Biochemist: Our target is a heavy metal transport/detoxification protein from Planctomycetia, with this sequence: MSLLSRRSLLLAAAALTIAGLGSSVEARAESPAITYTTIQVKSMHCDACAKKIARKLYAIPGVVEVRADVPKNIAYVVPQKDKVLSPKQMWEAVEAAGFPVASLTGPTGTFQTKPR

The starting binder is this nanobody: QLQLVESGGGLVQAGGSLRLSCTASGFAYDMGWFRQGPGKEREFVASINSRIGLTNYADSVKGRFTISRDNAKNTLYLQMNSLKSEDTAVYYCAANRDPNSLYFNDEKSYAYWGKGTRVTVSS

This is the structural model for those sequences.
Amino acid sequence: MSLLSRRSLLLAAAALTIAGLGSSVEARAESPAITYTTIQVKSMHCDACAKKIARKLYAIPGVVEVRADVPKNIAYVVPQKDKVLSPKQMWEAVEAAGFPVASLTGPTGTFQTKPR
Amino acid sequence: QLQLVESGGGLVQAGGSLRLSCTASGFAYDMGWFRQGPGKEREFVASINSRIGLTNYADSVKGRFTISRDNAKNTLYLQMNSLKSEDTAVYYCAANRDPNSLYFNDEKSYAYWGKGTRVTVSS
């Protein structure tokens, strides 16, 4: 009567399936929620415009990367890992560059008027 | 000097699929695909960056094409589905090694270019 030896084999198999479940967690790609901010600028028509906006955004502590899509009037702002950038600071940085903002979407929400 | 070699081009029927590859001889921060159709200027197709995988697509290909990247192999892919005759072009792989590059859909942002691979979509 060796129910214990068969149970031990089942427990070992269960432990292996637990390890497999760990792999399925990896399969979810543990991609964080969107951590970057998308800024729709009302009018960003030229290279100099985009560079001016980018310089102001890079001045915000915790900004790691700024990208621009001039045809679509979009700026993307990538924060340092685990840093949440102020929507107000980013909005005001674009305004300080001389450009009105239409909307801003980031991890804390979507803003269609200057955030508080 | 970074070298880029495209492959996977060919003749395909409209509605069909094709997968392009581009092998880079080293690391690049941004990689992208551009194309030049007969009698047309070269145009942006898609790009991906290495840091967060930010992808962008030209409106004409959005929903049909998927860009992806294997950073370990320095290889860029373009999965092209639902191909149309207007997708007929030479497809160029492009790369940028500047970690602070601002643009990703402008030819001027890319310092390195492959020789291209031809895609012909027949009706």

How does it sit on the target?

Structural biologist: Numbering each chain sequentially, without an antibody scheme, the binder's CDR3 loop lays L102, F103's neighbourhood, across a target helix and strand: L102 and Y103 reach helix residue A50, and both join F104 around strand residue A68. In CDR2, I52 and L54 rest against target Y36, while N49 and R51 engage target E65. In CDR1, D30 forms a salt bridge with target R67. Every structure here is computed, and every binding verdict is predicted from a modelled interface, not measured.

Biochemist: Let's call the best design so far the template. What does the swap N49K do?

Structural biologist: It ranks worse, so the starting design remains the template. Binder N49 hydrogen-bonds to target E65. Lysine could in principle pair with that glutamate, but the model cannot place this design reliably, leaving no new contacts to explain the drop.

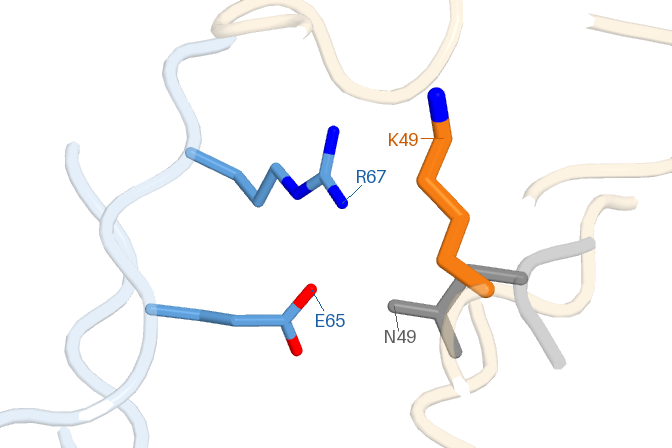
N49K beside target E65 and R67, with the old side chain gray, the new one orange and target residues blue. In every panel, a dashed line is a polar contact in that particular model; the text follows the consensus of the predictions, so the two can differ.

Biochemist: What about F104H, in CDR3?

Structural biologist: That is a poorer predicted binder. Binder F104 lies against target R67, A68, D69 and Y76, whereas the histidine design has no dependable pose. A smaller, more polar ring may cover that patch less well.

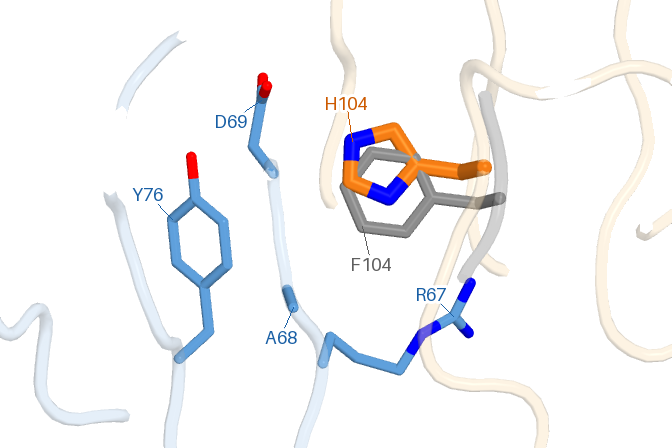
F104H with target R67, A68, D69 and Y76.

Biochemist: And N100R, in the same loop?

Structural biologist: It ranks better and becomes the template. The asparagine has no lasting contact with the target, but arginine reaches Y58 on a target helix. Its long side chain probably adds useful contact with the aromatic ring.

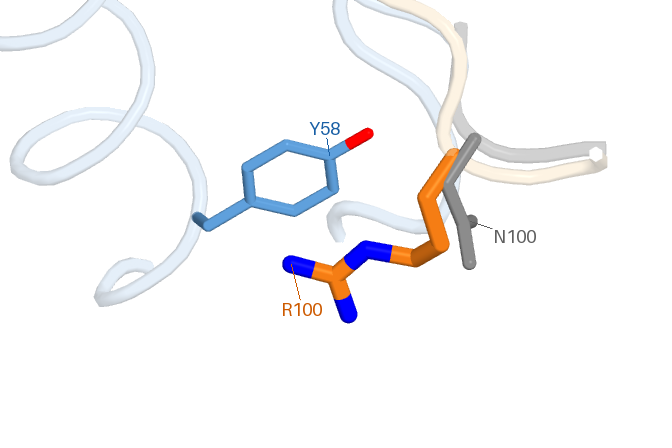
N100R with target Y58.

Biochemist: How does Y103F fare?

Structural biologist: The swap is predicted to stabilize the complex, and it is kept. Removing the hydroxyl gives up hydrogen bonding to target D47, yet the ring still nestles among target D47, A50, A68 and V70. Perhaps that bonding does not repay the cost of taking a hydroxyl out of water in this largely nonpolar spot.

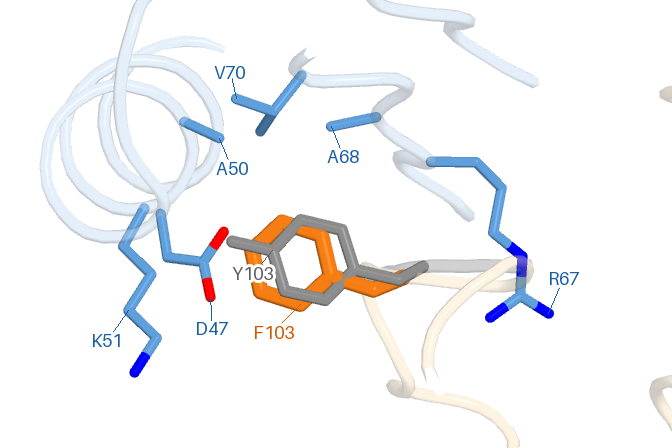
Y103F among target D47, A50, A68 and V70.

Biochemist: What happens with D30T and E107P together?

Structural biologist: They give a better predicted binder, and both join the template. Binder T30 hydrogen-bonds to target R67 in place of the salt bridge, and binder D59 gains a salt bridge to target K72. Binder position 107 makes no steady contact before or after, though proline might stiffen CDR3. Either swap could be responsible.

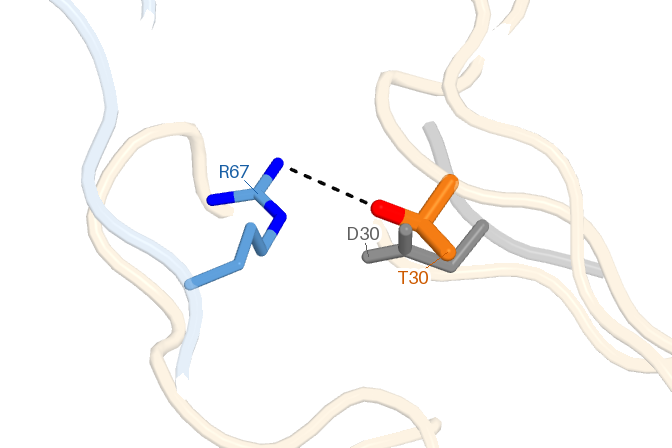
D30T with target R67.

Biochemist: Back in CDR2, what about N49R?

Structural biologist: This design ranks worse. Arginine turns the hydrogen bond with target E65 into a salt bridge, but binder R51 stops lying against E65, and the backbone of binder P99 loses its hydrogen bond to target R67. The two binder arginines may be competing for one glutamate.

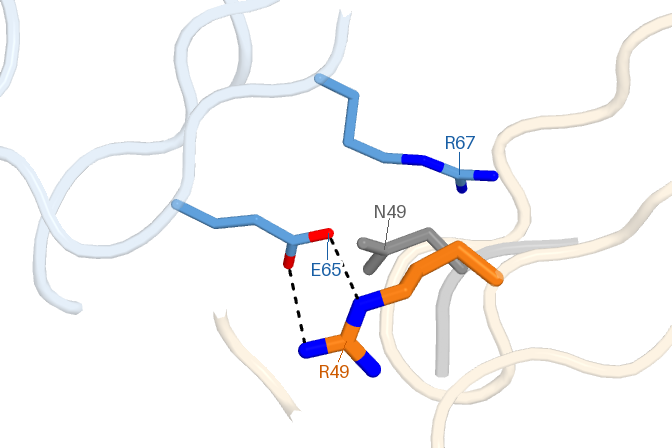
N49R beside target E65 and R67.

Biochemist: And L54N with N105I?

Structural biologist: By the model, that design is far less likely to bind. In the template, binder L54 leans on target Y36 and Y76, while N105 only grazes target D69 and P71. No trustworthy pose emerges after the swaps. Polar asparagine may suit those tyrosines poorly, but I cannot separate its effect from the isoleucine's.

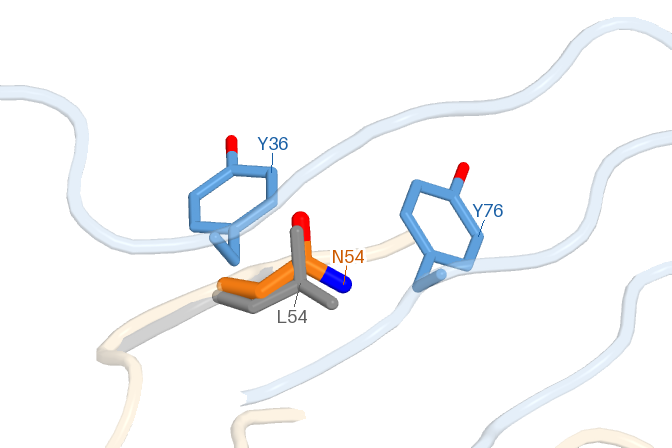
L54N laid onto the earlier design's pose, with target Y36 and Y76.

Biochemist: Suppose the same positions take L54I and N105D.

Structural biologist: The result ranks far worse. Isoleucine still meets both target tyrosines, but aspartate has no steady partner, and the backbones of binder P99 and S101 lose their hydrogen bonds to target R67. Isoleucine's branching or a negative charge near target D69 might disturb the fit.

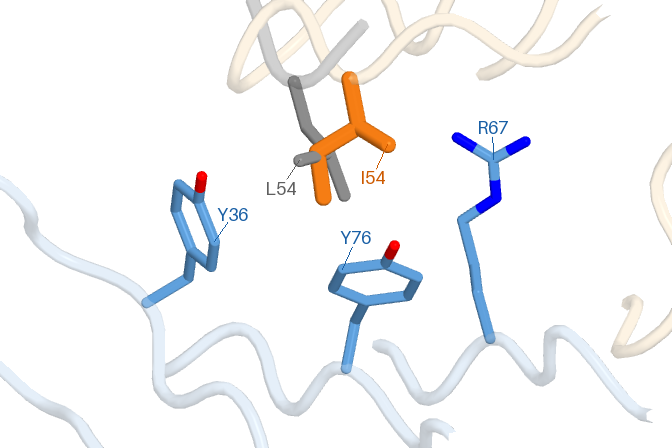
L54I with target Y36, R67 and Y76.

Biochemist: What do T30D and F103G do?

Structural biologist: Together they are predicted to destabilize the complex greatly. Binder T30 bonds to target R67, and F103 fills the space between target D47, A50, K51, A68 and V70; the new design cannot be placed with confidence. Losing the ring seems the likelier cause, since earlier templates accommodate D30, but this pair does not isolate it.

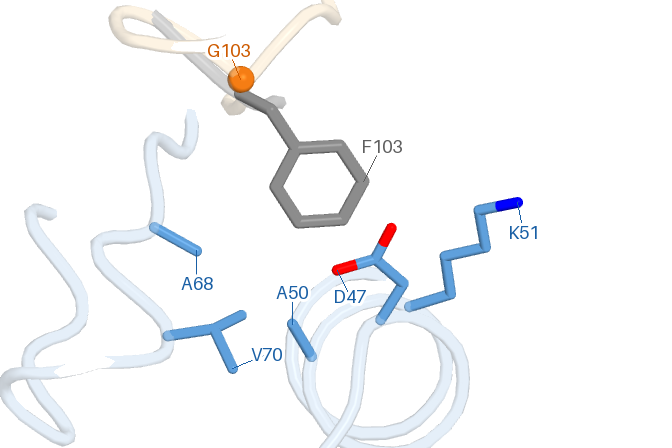
F103G laid onto the earlier design's pose, with target D47, A50, K51, A68 and V70.

Biochemist: How about L54F alone?

Structural biologist: It makes a poorer predicted binder. Phenylalanine keeps leucine's contacts with target Y36 and Y76 and adds R67 and V78. However, binder I52 comes away from target Y36, and binder N56 loses its hydrogen bond to target Y76. The larger ring seems to gain contact at its neighbours' expense.

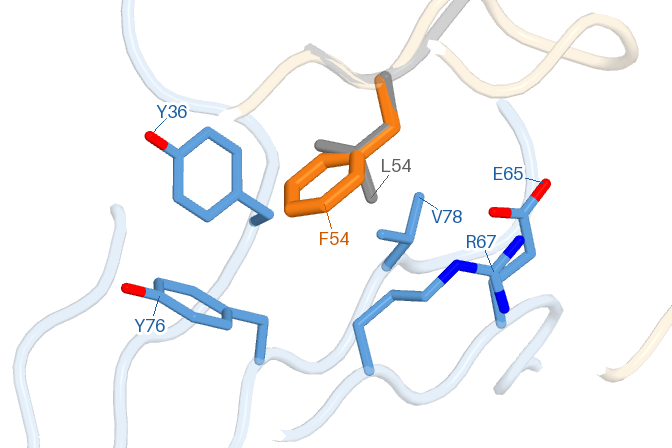
L54F with target Y36, R67, Y76 and V78, the old binder laid onto the new pose.

Biochemist: What does F103Y do in this template?

Structural biologist: It ranks far worse. Tyrosine regains hydrogen bonds to target D47 but loses the ring's contacts with target A50, K51 and V70, and binder F104 parts from target A68. Swaps in both directions thus suggest that a snug nonpolar fit matters more here than hydrogen bonding.

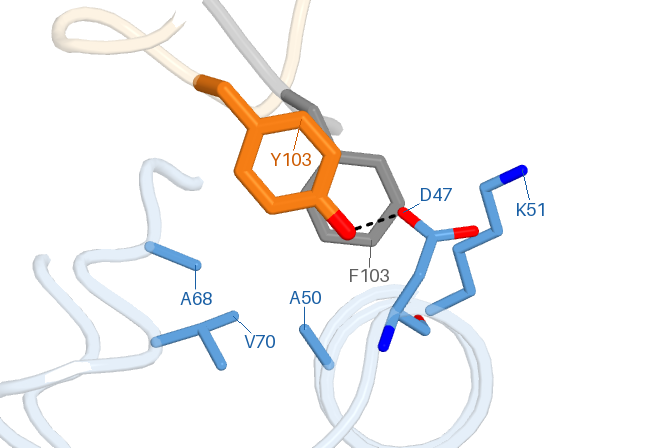
F103Y among target D47, A50, K51, A68 and V70.

Biochemist: And S101W?

Structural biologist: The model makes binding much less likely. Binder S101 holds target R67 through a backbone hydrogen bond. Tryptophan rests against R67 instead, and the backbone bond from binder P99 disappears too. Its bulk probably shifts the loop out of bonding position.

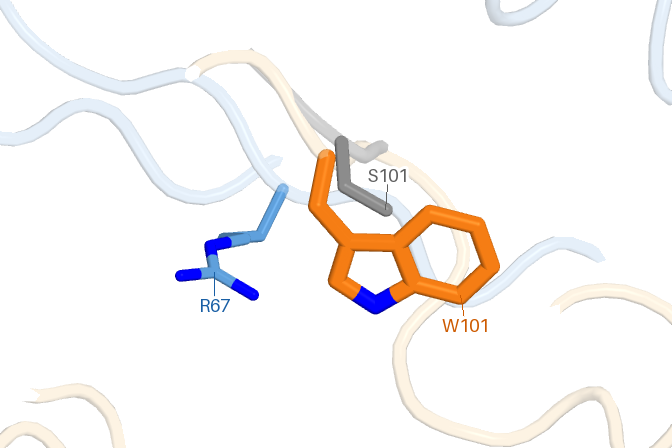
S101W with target R67.

Biochemist: What comes of L102Y plus N105K?

Structural biologist: A far poorer predicted binder. Binder L102 wedges between target helix residues A50, K51 and A54 and strand residues V66 to A68, pairing its backbone with A68, while N105 makes only glancing contact. The new design has no reliable pose. Tyrosine may be too large for that groove, though lysine could share the blame.

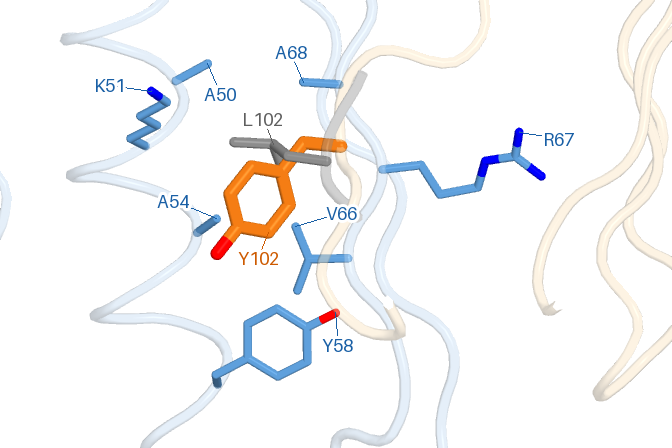
L102Y among target A50, K51, A54, V66, R67 and A68.

Biochemist: How do R51D and N105D compare with the template?

Structural biologist: They rank about level with it, so the template stays. Binder position 51 loses its salt bridge to target E65 and merely brushes V64, and D105 has no steady contact. Hydrogen bonds from binder N56, P99 and S101 vanish, but binder Y29 now bonds to target E65, and binder S47 to target R67. Those gains may offset the losses.

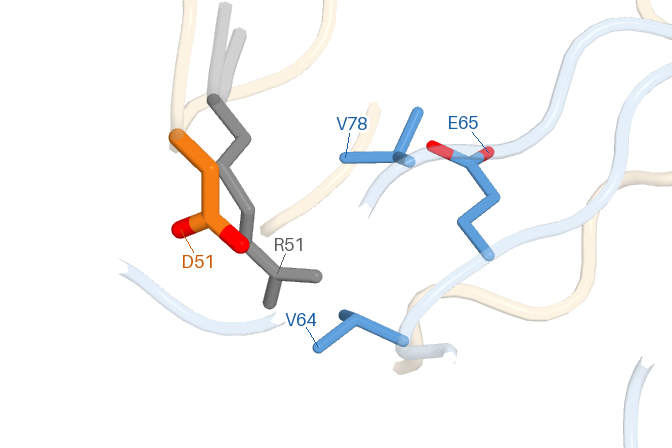
R51D with target V64, E65 and V78.

Biochemist: What about N49S?

Structural biologist: Predicted binding is essentially unchanged, and the swap is not kept. Serine hydrogen-bonds to target E65 as asparagine does, although binder P99 loses its backbone bond to target R67. Either small polar residue seems able to do this job.

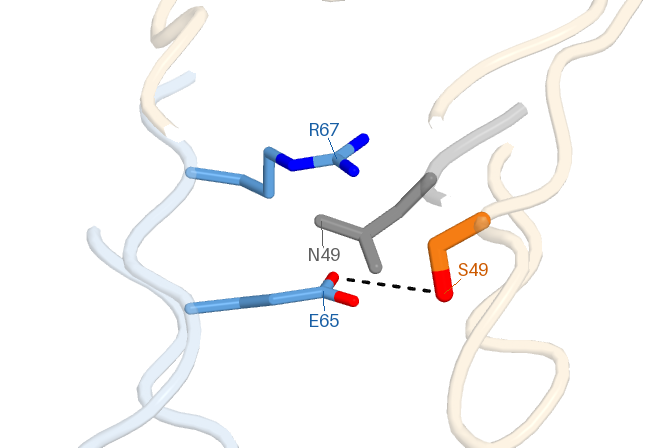
N49S beside target E65 and R67.

Biochemist: And R100L?

Structural biologist: That swap is predicted to destabilize the complex. Leucine still touches target Y58, but binder P99 loses its bond to target R67, and binder R51 no longer lies against target E65. Touching Y58 is apparently not enough; arginine's reach or charge may help seat the loop.

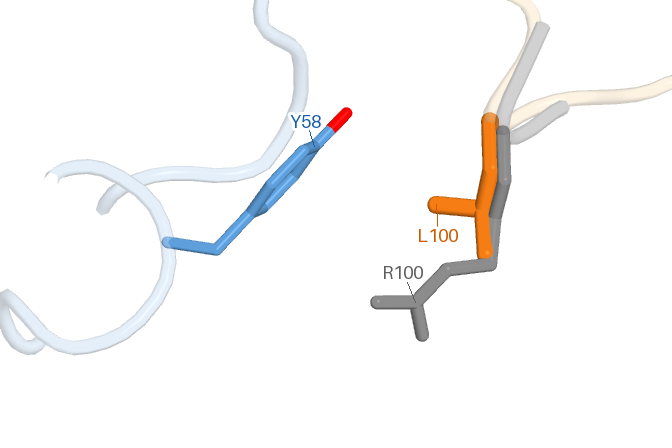
R100L with target Y58, the old binder laid onto the new pose.

Biochemist: What happens with N49F and I52V?

Structural biologist: The design is more likely to bind, by the model, and both swaps enter the template. Binder F49 gives up the hydrogen bond to target E65 and settles against target R67 and Y76, while V52 keeps isoleucine's contacts with target Y36 and V78. Binder D59 loses its salt bridge to target K72. The new aromatic contact could outweigh these losses, but neither swap appears alone.

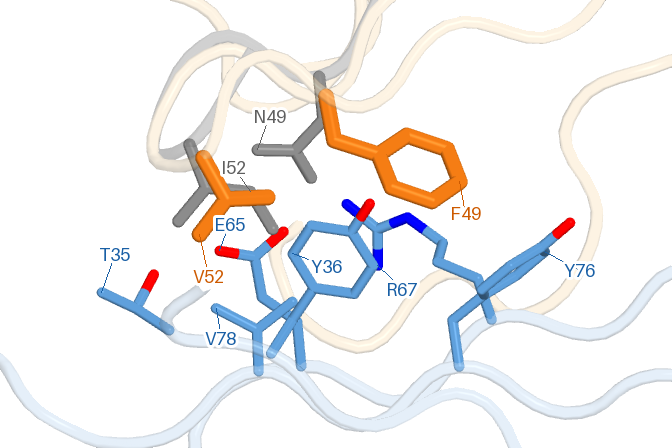
N49F and I52V with target Y36, E65, R67, Y76 and V78.

Biochemist: How does L54F fare alongside R100T?

Structural biologist: The pair ranks far worse. Binder F54 meets target Y36 and Y76, as leucine does, but threonine scarcely reaches arginine's partner, target Y58. Binder D59 regains its salt bridge and N105 bonds to target D69, without rescuing the design. Earlier swaps at both positions suggest that each change may contribute.

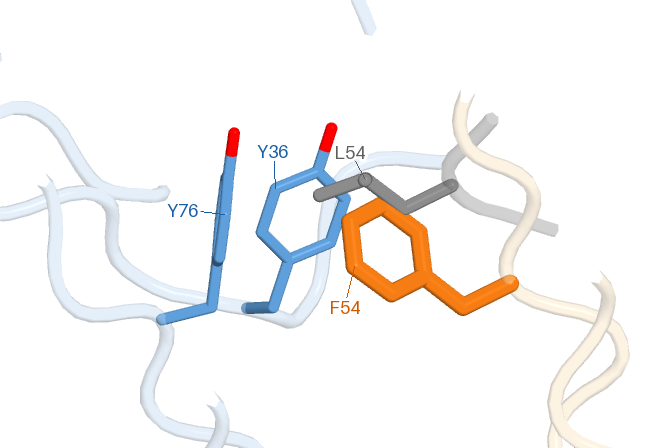
L54F with target Y36 and Y76.

Biochemist: And N105Y?

Structural biologist: It ranks better and is carried forward. Where asparagine only skims target D69, tyrosine lies against target D69 and P71 and hydrogen-bonds to the backbone of V70. Its ring and hydroxyl appear to use a surface that the shorter side chain leaves mostly uncovered.

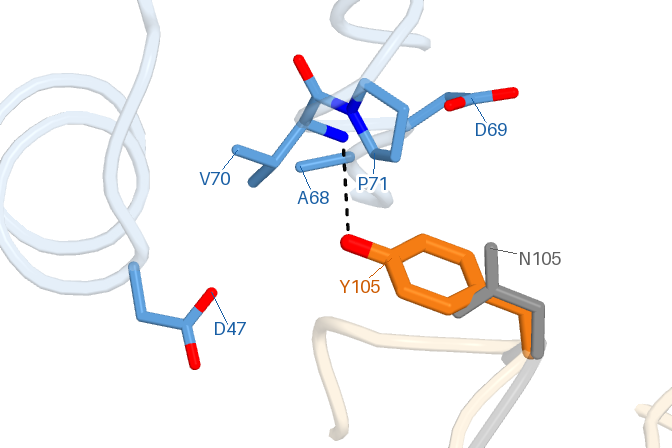
N105Y with target D69, V70 and P71.

Biochemist: Which design is best overall?

Structural biologist: That one, which carries D30T, N49F, I52V, N100R, Y103F, N105Y and E107P. It ranks far better than the start, and its interface is predicted with confidence. Its sequence is: QLQLVESGGGLVQAGGSLRLSCTASGFAYTMGWFRQGPGKEREFVASIFSRVGLTNYADSVKGRFTISRDNAKNTLYLQMNSLKSEDTAVYYCAANRDPRSLFFYDPKSYAYWGKGTRVTVSS

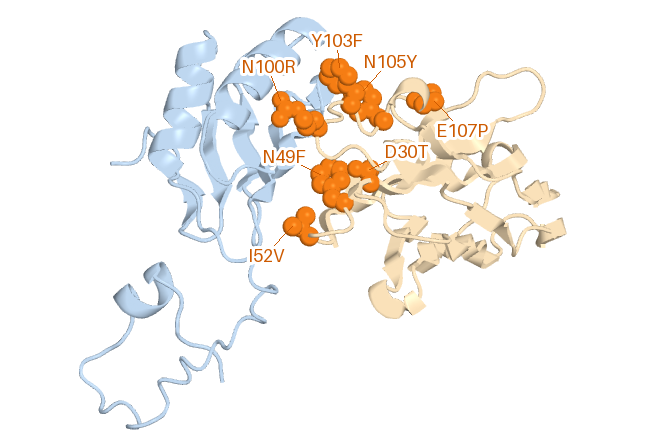
The whole final complex, with the target pale blue, the binder pale orange and side chains that differ from the start as orange spheres.

Biochemist: So what does this target want from a binder?

Structural biologist: The predictions favor a largely nonpolar CDR3 spanning the target's helix and strand. Binder L102 occupies the groove, F103 sits between target A50 and V70, and F104 covers target A68, D69 and Y76. On either side, they favor arginine at binder 100 against target Y58, and tyrosine at 105 against target D69 and P71.

In CDR2, the favored design sets F49, V52 and L54 against the target patch around Y36, Y76 and V78. Binder R51 pairs with target E65, though that salt bridge appears replaceable. Target R67 is a hub, hydrogen-bonded by binder T30 and the backbones of P99 and S101.

On the binder, the predictions argue against positive charge at 49, phenylalanine at 54, leucine at 100, tryptophan at 101, tyrosine at 103 and histidine at 104. Evidence against enlarging 102 or stripping 103 down to glycine comes only from paired swaps. Overall, they favor side chains that extend the interface while leaving their neighbours' contacts largely in place.